# Designing a nanobody against a DUF1508 domain-containing protein

The target is a DUF1508 domain-containing protein.

Target sequence: MNSIMLLLITHTTRLLSCLSEAMRQRQAEWFTNRSGHSSFRAEVVQSDGGFTAIISRRTGYSSRDWQYQQLASAGQFATARKALRAGRQMAQQMAGLRYRFD

Starting nanobody, numbered sequentially along the chain: QVQLQESGGGLVQPGGSLRLSCAASGRSISNYNVSWFRQAPGKEREFVAVAYSEDGATFYADSVQGRFTVSRDDAKNTVYLQMNSLKPEDTAVYYCAIIPPSGRKGGFEYWGQGTQVTVSA

This is the structural model for those sequences.
């Protein structure tokens, strides 16, 4: 392995780490509804033929009472960025509902 | 102002199919994301599917993934929910809704009156 290949591998690894951290931070954000009872988050997983956005719901007023469920998913996005954008848009819309039906 | 009217519900046997319609009036839905929700007796209303107006993205609840398909017909100002391989746990009142984009203050959500779907042997 020559020095040029090692440099390219090292730079690629650092770039992927930075992008992975940015994706991780955006996937960690919860969007909380007006009452504070429900929060929503988008995550992205790689799946057959593309990327899937997964929407999670967290319910409860305190961390001792939190319950989690998978609310929805959408598949076959060409990139993780597109999947995360669509997923976060949905999570934000769910948190923005002005009337709660539960 | 938008009015939403669901139709196409009914009684069906397990494994059967139904197609629900959500007809909108008062405004074109071509620029709005239209969602389906459902509510079974004694349970909270839950998300089923959404048809995004931009790029055609669709989202599905895990419980209906692979069985339900949401689509839209802008010429008829209507969104559809094709429900295949129906199960007793799909029994619910199904609602369509237009939910404003997140972060937009003062936006109003619009809901239909619901249509009953019953899946029983």
């Amino acid at each position: 392995m020559n020095s040029i290949m090692l440099l390219l591998i090292t730079h690629t690894t650092r770039l992927l780490s930075c992008l992975s951290e940015a994706m991780r931070q955006r996937q960690a954000e919860w969007f909380t509804n007006r009452s504070g009872h429900s929060s929503f988050r988008a995550e992205v997983v790689q799946s057959d033929g593309g990327f899937t956005a997964i929407i999670s719901r967290r319910t409860g007023y305190s961390s001792r009472d939190w319950q989690y469920q998978q609310l929805a998913s959408a598949g076959q996005f060409a990139t993780a960025r597109k999947a995360l954008r669509a997923g976060r848009q949905m999570a934000q819309q769910m948190a923005g509902l002005r009337y709660r039906f539960d | 102002q938008v009015q939403l009217q669901e139709s196409g519900g009914g009684l069906v046997q397990p494994g059967g199919s139904l197609r629900l319609s959500c007809a909108a009036s008062g405004r074109s839905i071509s620029n709005y994301n239209v969602s389906w929700f459902r509510q079974a007796p004694g349970k909270e209303r839950e998300f089923v599917a959404v048809a995004y107006s931009e790029d055609g993205a669709t989202f599905y609840a895990d419980s209906v993934q692979g069985r339900f398909t949401v689509s839209r017909d802008d010429a008829k100002n209507t969104v559809y929910l094709q429900m295949n391989s129906l199960k007793p746990e799909d029994t619910a009142v199904y609602y369509c809704a237009i939910i404003p984009p997140s972060g937009r203050k003062g936006g109003f959500e619009y809901w239909g009156q619901g249509t009953q779907v019953t899946v029983s042997a």

However plausible they seem, all structures and binding effects here are computed, not measured.

## The binder's CDR2 and CDR3 loops

Q: Binder Tyr52, in CDR2, rests against target Gln89 and hydrogen-bonds to the backbone of Met90. Consider Tyr52 to Phe. Does it raise, lower or preserve binding?

A: It raises predicted binding, and this design becomes the incumbent, the best so far and the base for further mutations. Phe52 lies against target Met90, binder Asp55 gains a salt bridge to target Arg85, and binder Glu109 packs against target Arg98. A ring without the hydroxyl may better suit the nonpolar methionine.

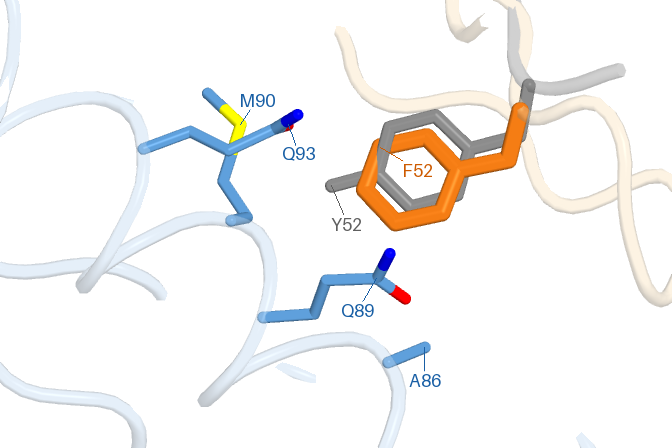
Tyr52 to Phe beside target Gln89 and Met90, with the old side chain gray, the new one orange and target residues blue. Throughout, dashed lines are the polar contacts of just the one model drawn; only those that persist from model to model count as bonds in the text.

Q: Binder Ile99, in CDR3, touches target Leu97, and its backbone hydrogen-bonds to target Gln93. Can you tell whether Ile99 to Thr damages the interface?

A: Yes, predicted binding suffers, and Ile99 stays. No reliable pose emerges, but in this design a smaller, more polar side chain may cover Leu97 less well.

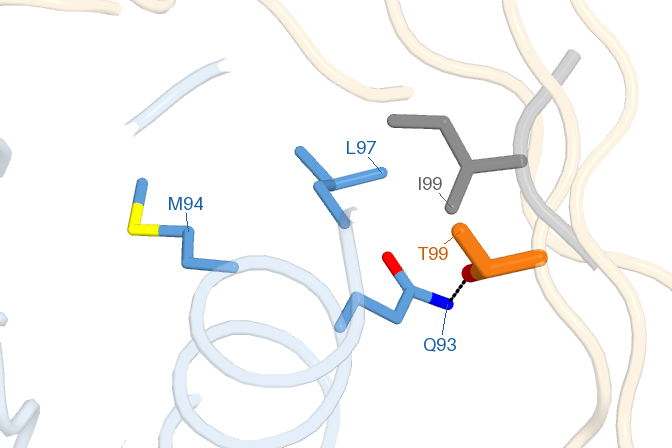
Ile99 to Thr near target Gln93, Met94 and Leu97.

Q: Binder Phe59, in CDR2, sits between the target's strand residues Ala53, Ile55, Ser73 and Ala74 and its helix residues Ala86, Gly87 and Met90. Is the Phe59 to Tyr variant a stronger binder than the incumbent?

A: No, it is predicted to be far weaker, and its placement is uncertain. This mostly nonpolar pocket probably has little room for an added hydroxyl.

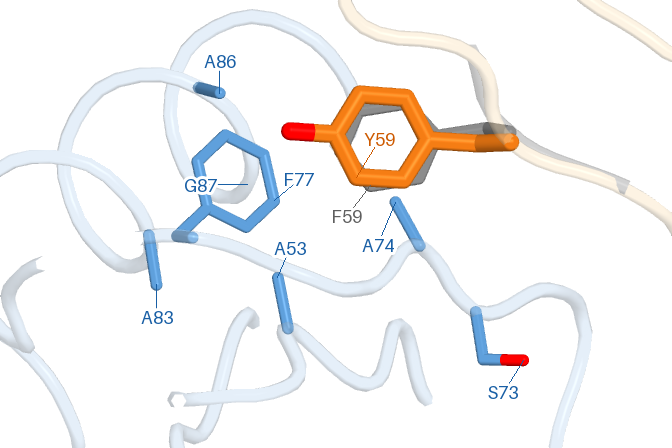
Phe59 to Tyr, overlaid on the incumbent's pose, near target Ala53, Ala74, Phe77 and Ala86.

Q: Now pair Phe59 to Leu, in that pocket, with Gly106 to Asp, at a CDR3 position without lasting target contact. Is this harmful or helpful to the complex?

A: Very harmful, by prediction, with no dependable pose. Leucine may underfill the pocket, but the lost glycine flexibility or new charge could also matter.

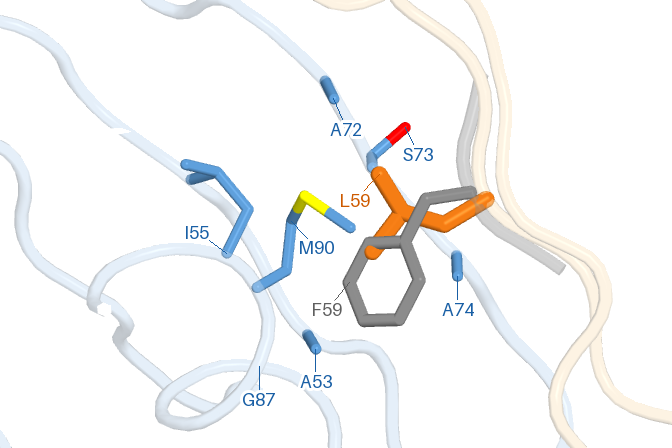
Phe59 to Leu among target Ala53, Ile55, Ala74 and Met90.

Q: Binder Phe52 touches target Met90, while binder Ile99 meets target Gln93 and Leu97. Could you say whether the binder attaches better after Phe52 to Tyr and Ile99 to Val?

A: No, it is expected to attach far less well, and no clear pose results. Tyrosine undoes the earlier gain, and valine may reach Leu97 poorly, though its share is unknown.

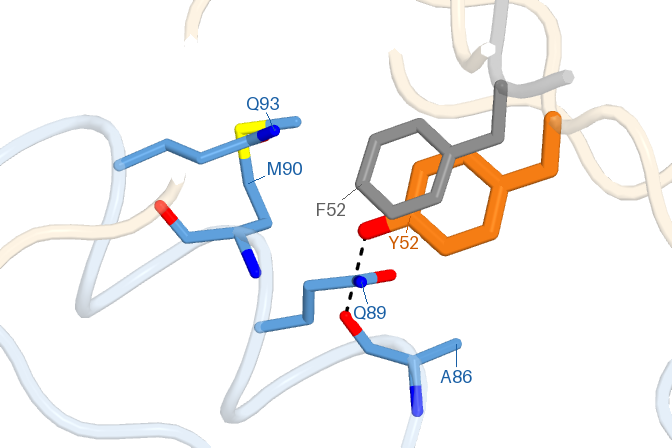
Phe52 to Tyr beside target Gln89, Met90 and Gln93.

Q: Consider Phe59 to Asp, replacing the ring between the target's strands and helix. Does binding rise, fall or hold?

A: Predicted binding falls sharply, leaving the binder's position unresolved. Aspartate presumably gives up the ring's packing and brings a charge that is costly to bury.

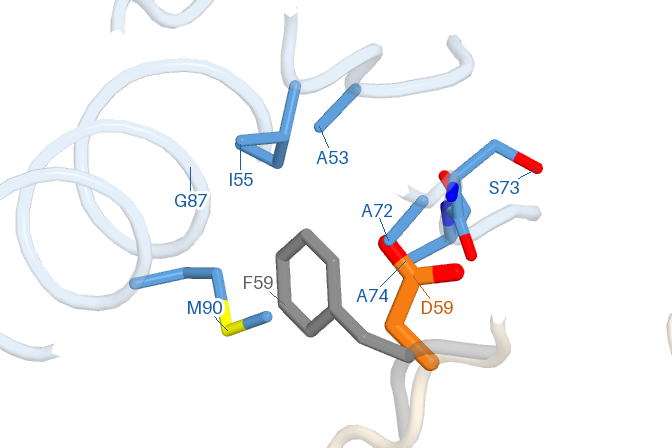
Phe59 to Asp, overlaid on the incumbent's pose, among target Ala53, Ile55 and Met90.

Q: Binder Asp55, in CDR2, pairs with target Arg85, and Phe59 occupies the pocket. Would Asp55 to Glu with Phe59 to Tyr damage the interface?

A: Yes, modelled binding suffers badly, and no trustworthy pose remains. Glutamate keeps the charge, and Tyr59 alone already causes a large loss, so we learn little about position 55.

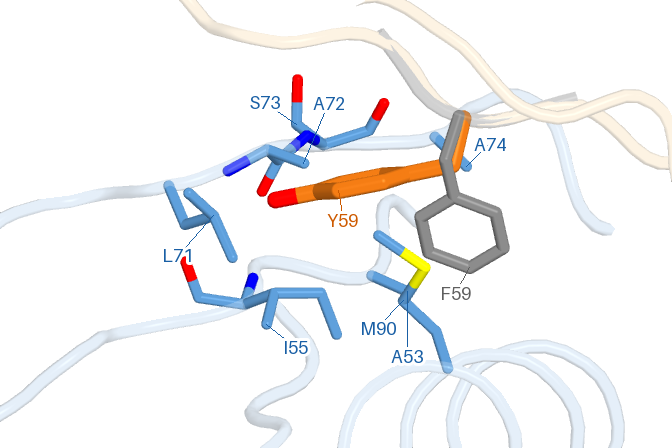
Phe59 to Tyr, overlaid on the incumbent's pose, near target Ile55, Ala72 and Met90.

Q: Binder Glu109, in CDR3, lies against target Leu97 and Arg98 and hydrogen-bonds to the latter's backbone. Is the Glu109 to Gly variant stronger than the incumbent?

A: No, it is computed to be much weaker, with no settled pose. Glycine has no side chain to hold this target loop, and it may also loosen CDR3.

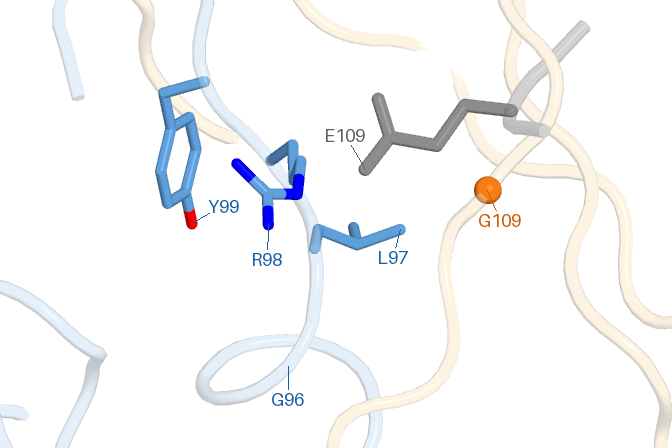
Glu109 to Gly beside target Leu97, Arg98 and Tyr99.

## Around target Phe77 and the loop beyond the helix

Q: Binder Ala57, in CDR2, touches target Phe77. Is Ala57 to Ser harmful or helpful?

A: Harmful, the prediction says. Ser57 still touches Phe77, but the salt bridge from binder Asp55 to target Arg85 disappears. A polar hydroxyl may be a poorer neighbor for the aromatic ring than alanine's methyl.

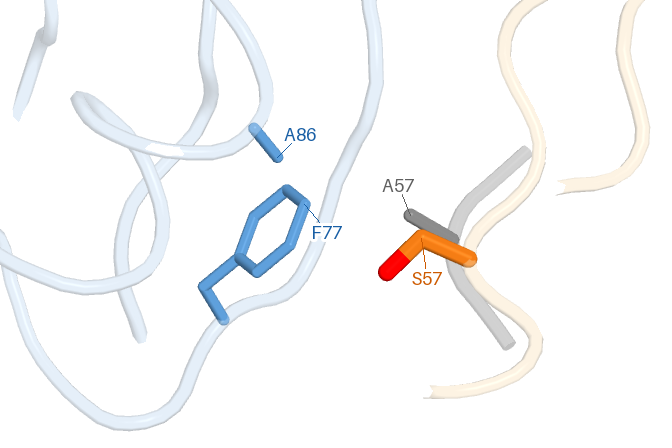
Ala57 to Ser beside target Phe77 and Ala86.

Q: Binder Gly103, in CDR3, makes no consistent contact with the target. After Gly103 to Leu, does the binder attach better than before?

A: No, it is predicted to attach less well. The pose is uncertain and contacts do not explain the loss; perhaps the loop needs a bend that glycine allows.

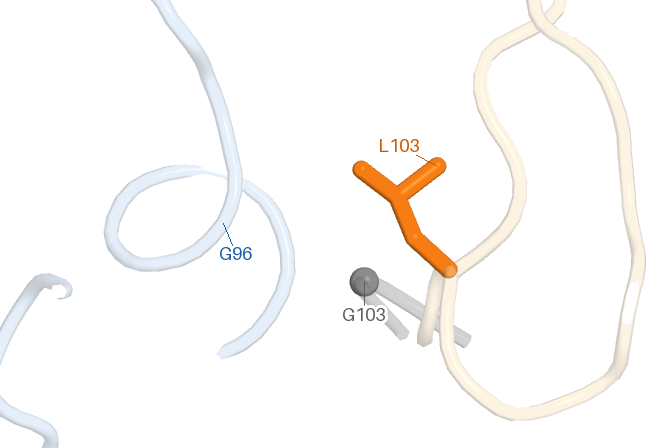
Gly103 to Leu near target Gly96.

Q: Binder Ser102, also in CDR3, has no regular partner, whereas Glu109 holds target Leu97 and Arg98. Consider Ser102 to Leu with Glu109 to Ser. Do they raise, lower or preserve binding?

A: They greatly lower predicted binding, and the binder cannot be placed reliably. Losing glutamate is a plausible cause, given the glycine result, but Leu102 may contribute.

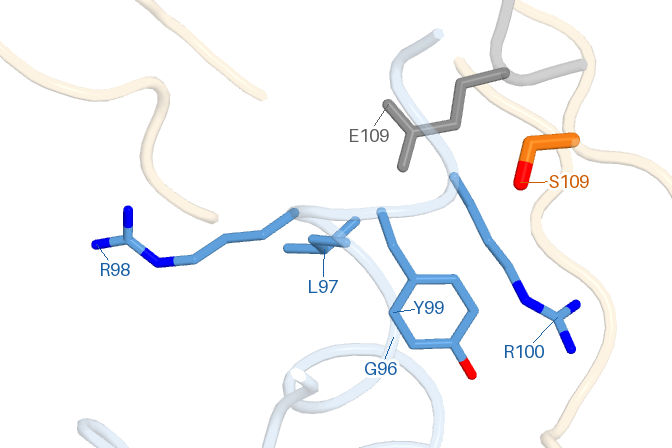
Glu109 to Ser beside target Leu97, Arg98 and Tyr99.

Q: Binder Phe52 meets target Met90, and Glu109 meets the target loop at Arg98. Can you tell whether Phe52 to Glu with Glu109 to Asp damages the interface?

A: Yes, binding is expected to suffer severely, with no convincing pose. A charge beside methionine could be responsible, as could an acid too short to reach the loop.

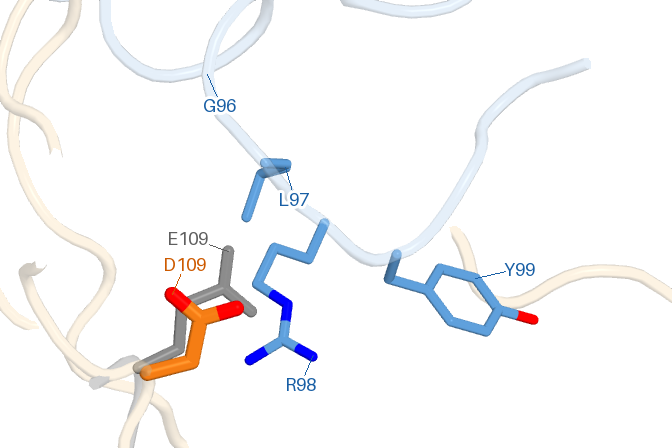
Glu109 to Asp, overlaid on the incumbent's pose, near target Leu97, Arg98 and Tyr99.

Q: Return to binder Ala57, against target Phe77. Is the Ala57 to Pro variant a stronger binder than the incumbent?

A: Yes, far stronger by prediction, and it becomes the incumbent. Pro57 keeps the Phe77 contact, and binder Phe37 now touches target Phe101. The gain comes despite losing the binder's Asp55 salt bridge and its Ile99 backbone bond to target Gln93. Proline may stiffen CDR2 while offering more nonpolar surface.

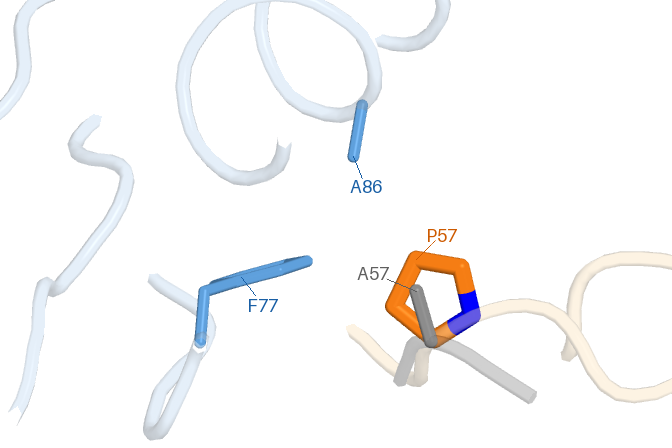
Ala57 to Pro beside target Phe77 and Ala86.

## The target helix and the pocket beside it

Q: Binder Asn33, in CDR1, hydrogen-bonds to target Gln93, and binder Ile99 now rests on target Gln93 and Leu97. Is Asn33 to Pro with Ile99 to Leu harmful or helpful?

A: Very harmful in the modelled complex. Pro33 only grazes target Gln89 and Gln93, while Leu99 keeps just the Leu97 contact. A weaker hold on Gln93 may explain the loss, and both mutations could share in it.

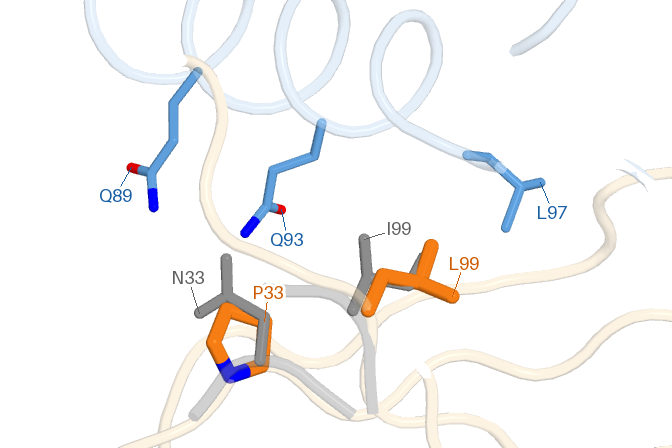
Ile99 to Leu and Asn33 to Pro near target Gln89, Gln93 and Leu97.

Q: Binder Phe52 now touches target Gln89 and Met90, and Phe59 still fills the pocket. Could you say whether the binder attaches better after Phe52 to Tyr and Phe59 to Ser?

A: No, predicted attachment is far poorer, and the pose is unclear. Serine probably leaves the pocket largely empty, while Tyr52 restores a residue disfavored earlier.

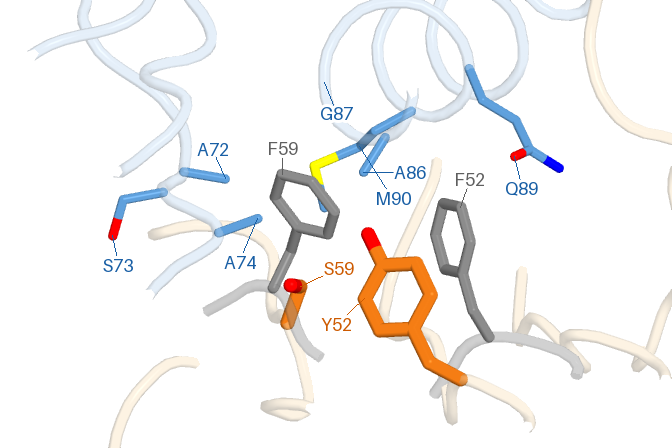
Phe59 to Ser and Phe52 to Tyr near target Ala74, Gln89 and Met90.

Q: The backbone of binder Pro100, in CDR3, hydrogen-bonds to target Gln93. Consider Pro100 to Leu together with Phe59 to Tyr in the pocket. Does binding rise, fall or hold?

A: Computed binding falls steeply, without a credible pose. Tyr59 could account for this, as it did alone, so the effect of Leu100 remains unknown.

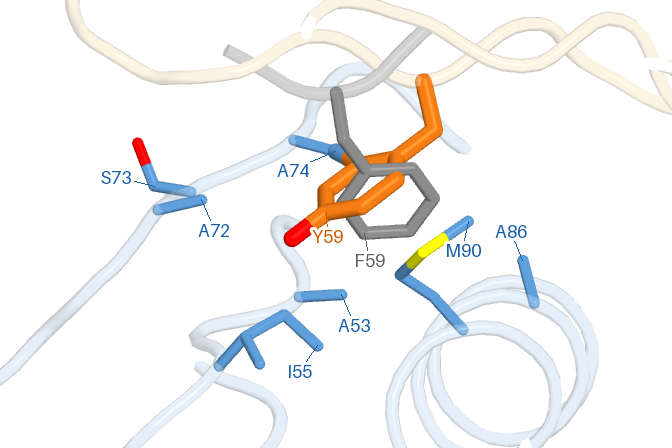
Phe59 to Tyr among target Ala53, Ile55, Ala86 and Met90.

Q: Binder Phe52 contacts target Gln89 and Met90, and binder Ile99 contacts target Gln93 and Leu97. Would Phe52 to Met with Ile99 to Thr damage the interface?

A: No, predicted binding benefits, and both mutations join the incumbent. Met52 rests on Gln89, Thr99 only brushes Gln93 and Leu97, and binder Ser35 gains a hydrogen bond to Gln93. The flexible methionine and smaller threonine may let the helix settle differently against CDR1. Thr99 alone was unfavorable earlier, so either its context matters or Met52 outweighs its cost.

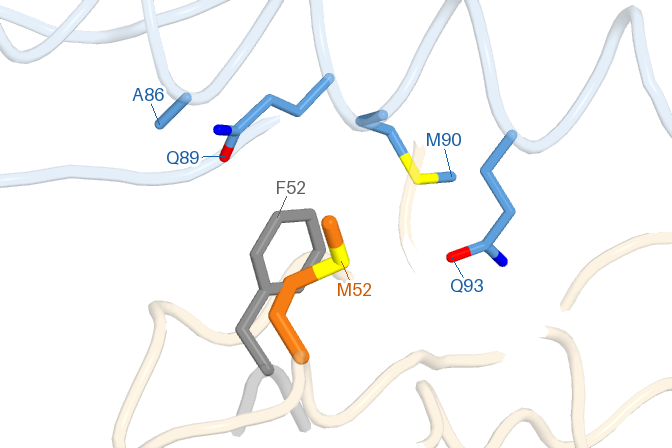
Phe52 to Met beside target Gln89, Met90 and Gln93.

## CDR3 against target Arg98

Q: Binder Ser102 still lacks a stable partner, while Glu109 lies against target Leu97 and Arg98 and hydrogen-bonds to the backbones of target Arg98 and Tyr99. Is the design with Ser102 to Leu and Glu109 to Ser stronger than this incumbent?

A: No, it is predicted to be far weaker. Leu102 scarcely reaches target Gln89, and Ser109 keeps the loop contacts except the Tyr99 bond. Binder Thr99 gains packing on target Leu97 and binder Trp111 bonds to the Arg98 backbone, but binder Phe37 loses target Phe101. Serine may be too short to secure the whole loop, although neither mutation is tested alone.

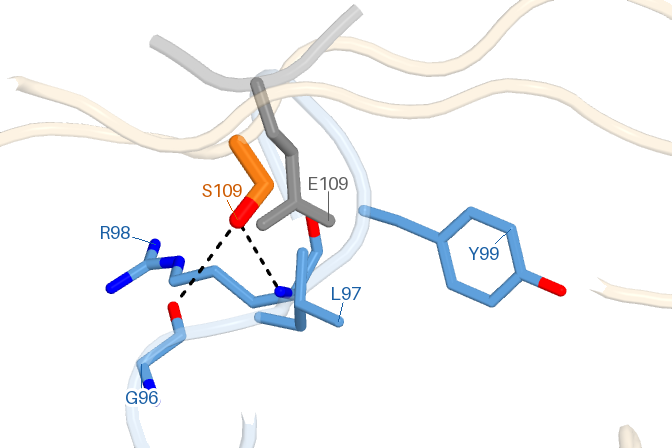
Glu109 to Ser near target Gly96, Leu97, Arg98 and Tyr99.

Q: Binder Phe108, in CDR3, leans on target Arg98. Is Phe108 to Met harmful or helpful to the complex?

A: Neither; the prediction is roughly neutral, and the incumbent keeps Phe108. Met108 makes no persistent target contact, suggesting that the ring's contact with Arg98 adds little.

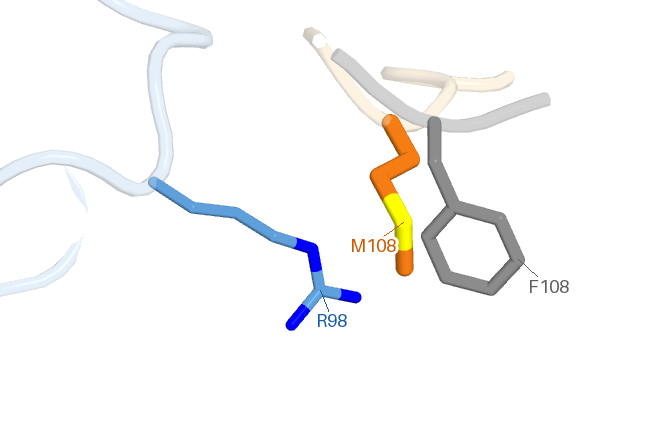
Phe108 to Met beside target Arg98.

## The whole interface

The best design carries Tyr52 to Met, Ala57 to Pro and Ile99 to Thr. It is predicted to bind far better than the starting nanobody, and its interface is modelled with confidence.

Final sequence: QVQLQESGGGLVQPGGSLRLSCAASGRSISNYNVSWFRQAPGKEREFVAVAMSEDGPTFYADSVQGRFTVSRDDAKNTVYLQMNSLKPEDTAVYYCAITPPSGRKGGFEYWGQGTQVTVSA

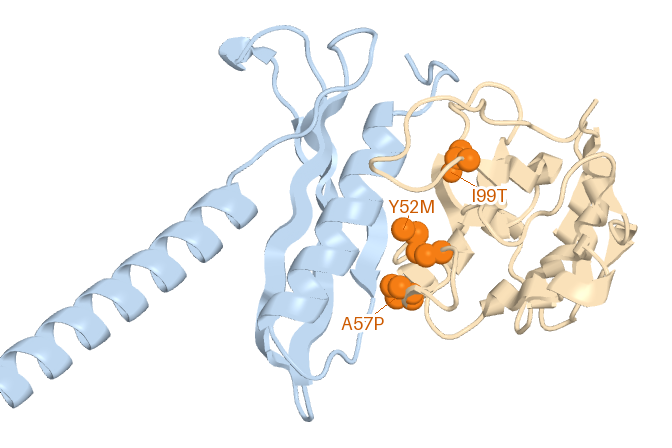
The final complex, with the target pale blue, the binder pale orange and side chains that differ from the start as orange spheres.

The predictions favor phenylalanine at binder position 59, in the pocket between the target's strands and helix. They also favor glutamate at 109, reaching the backbone of target Arg98 and Tyr99, and proline at 57, against target Phe77 and Ala86. Along the helix, they prefer a nonpolar residue at binder position 52, with methionine doing best in the company of Thr99. Nearby, the small polar Asn33 and Ser35 supply hydrogen bonds to target Gln93.

The binder's framework, never mutated here, completes the modelled interface. Its Phe37 and Phe47 cover target Met94, its Glu44 pairs with target Arg57, and its Tyr60 makes a backbone hydrogen bond with target Ser73.

On the binder, the predictions argue against a hydroxyl or charge at 59, serine at 57, leucine at 103 and glycine at 109. Leucine or serine at 59, serine or aspartate at 109, glutamate at 52 and proline at 33 also look worth avoiding, though each is seen only alongside a second mutation.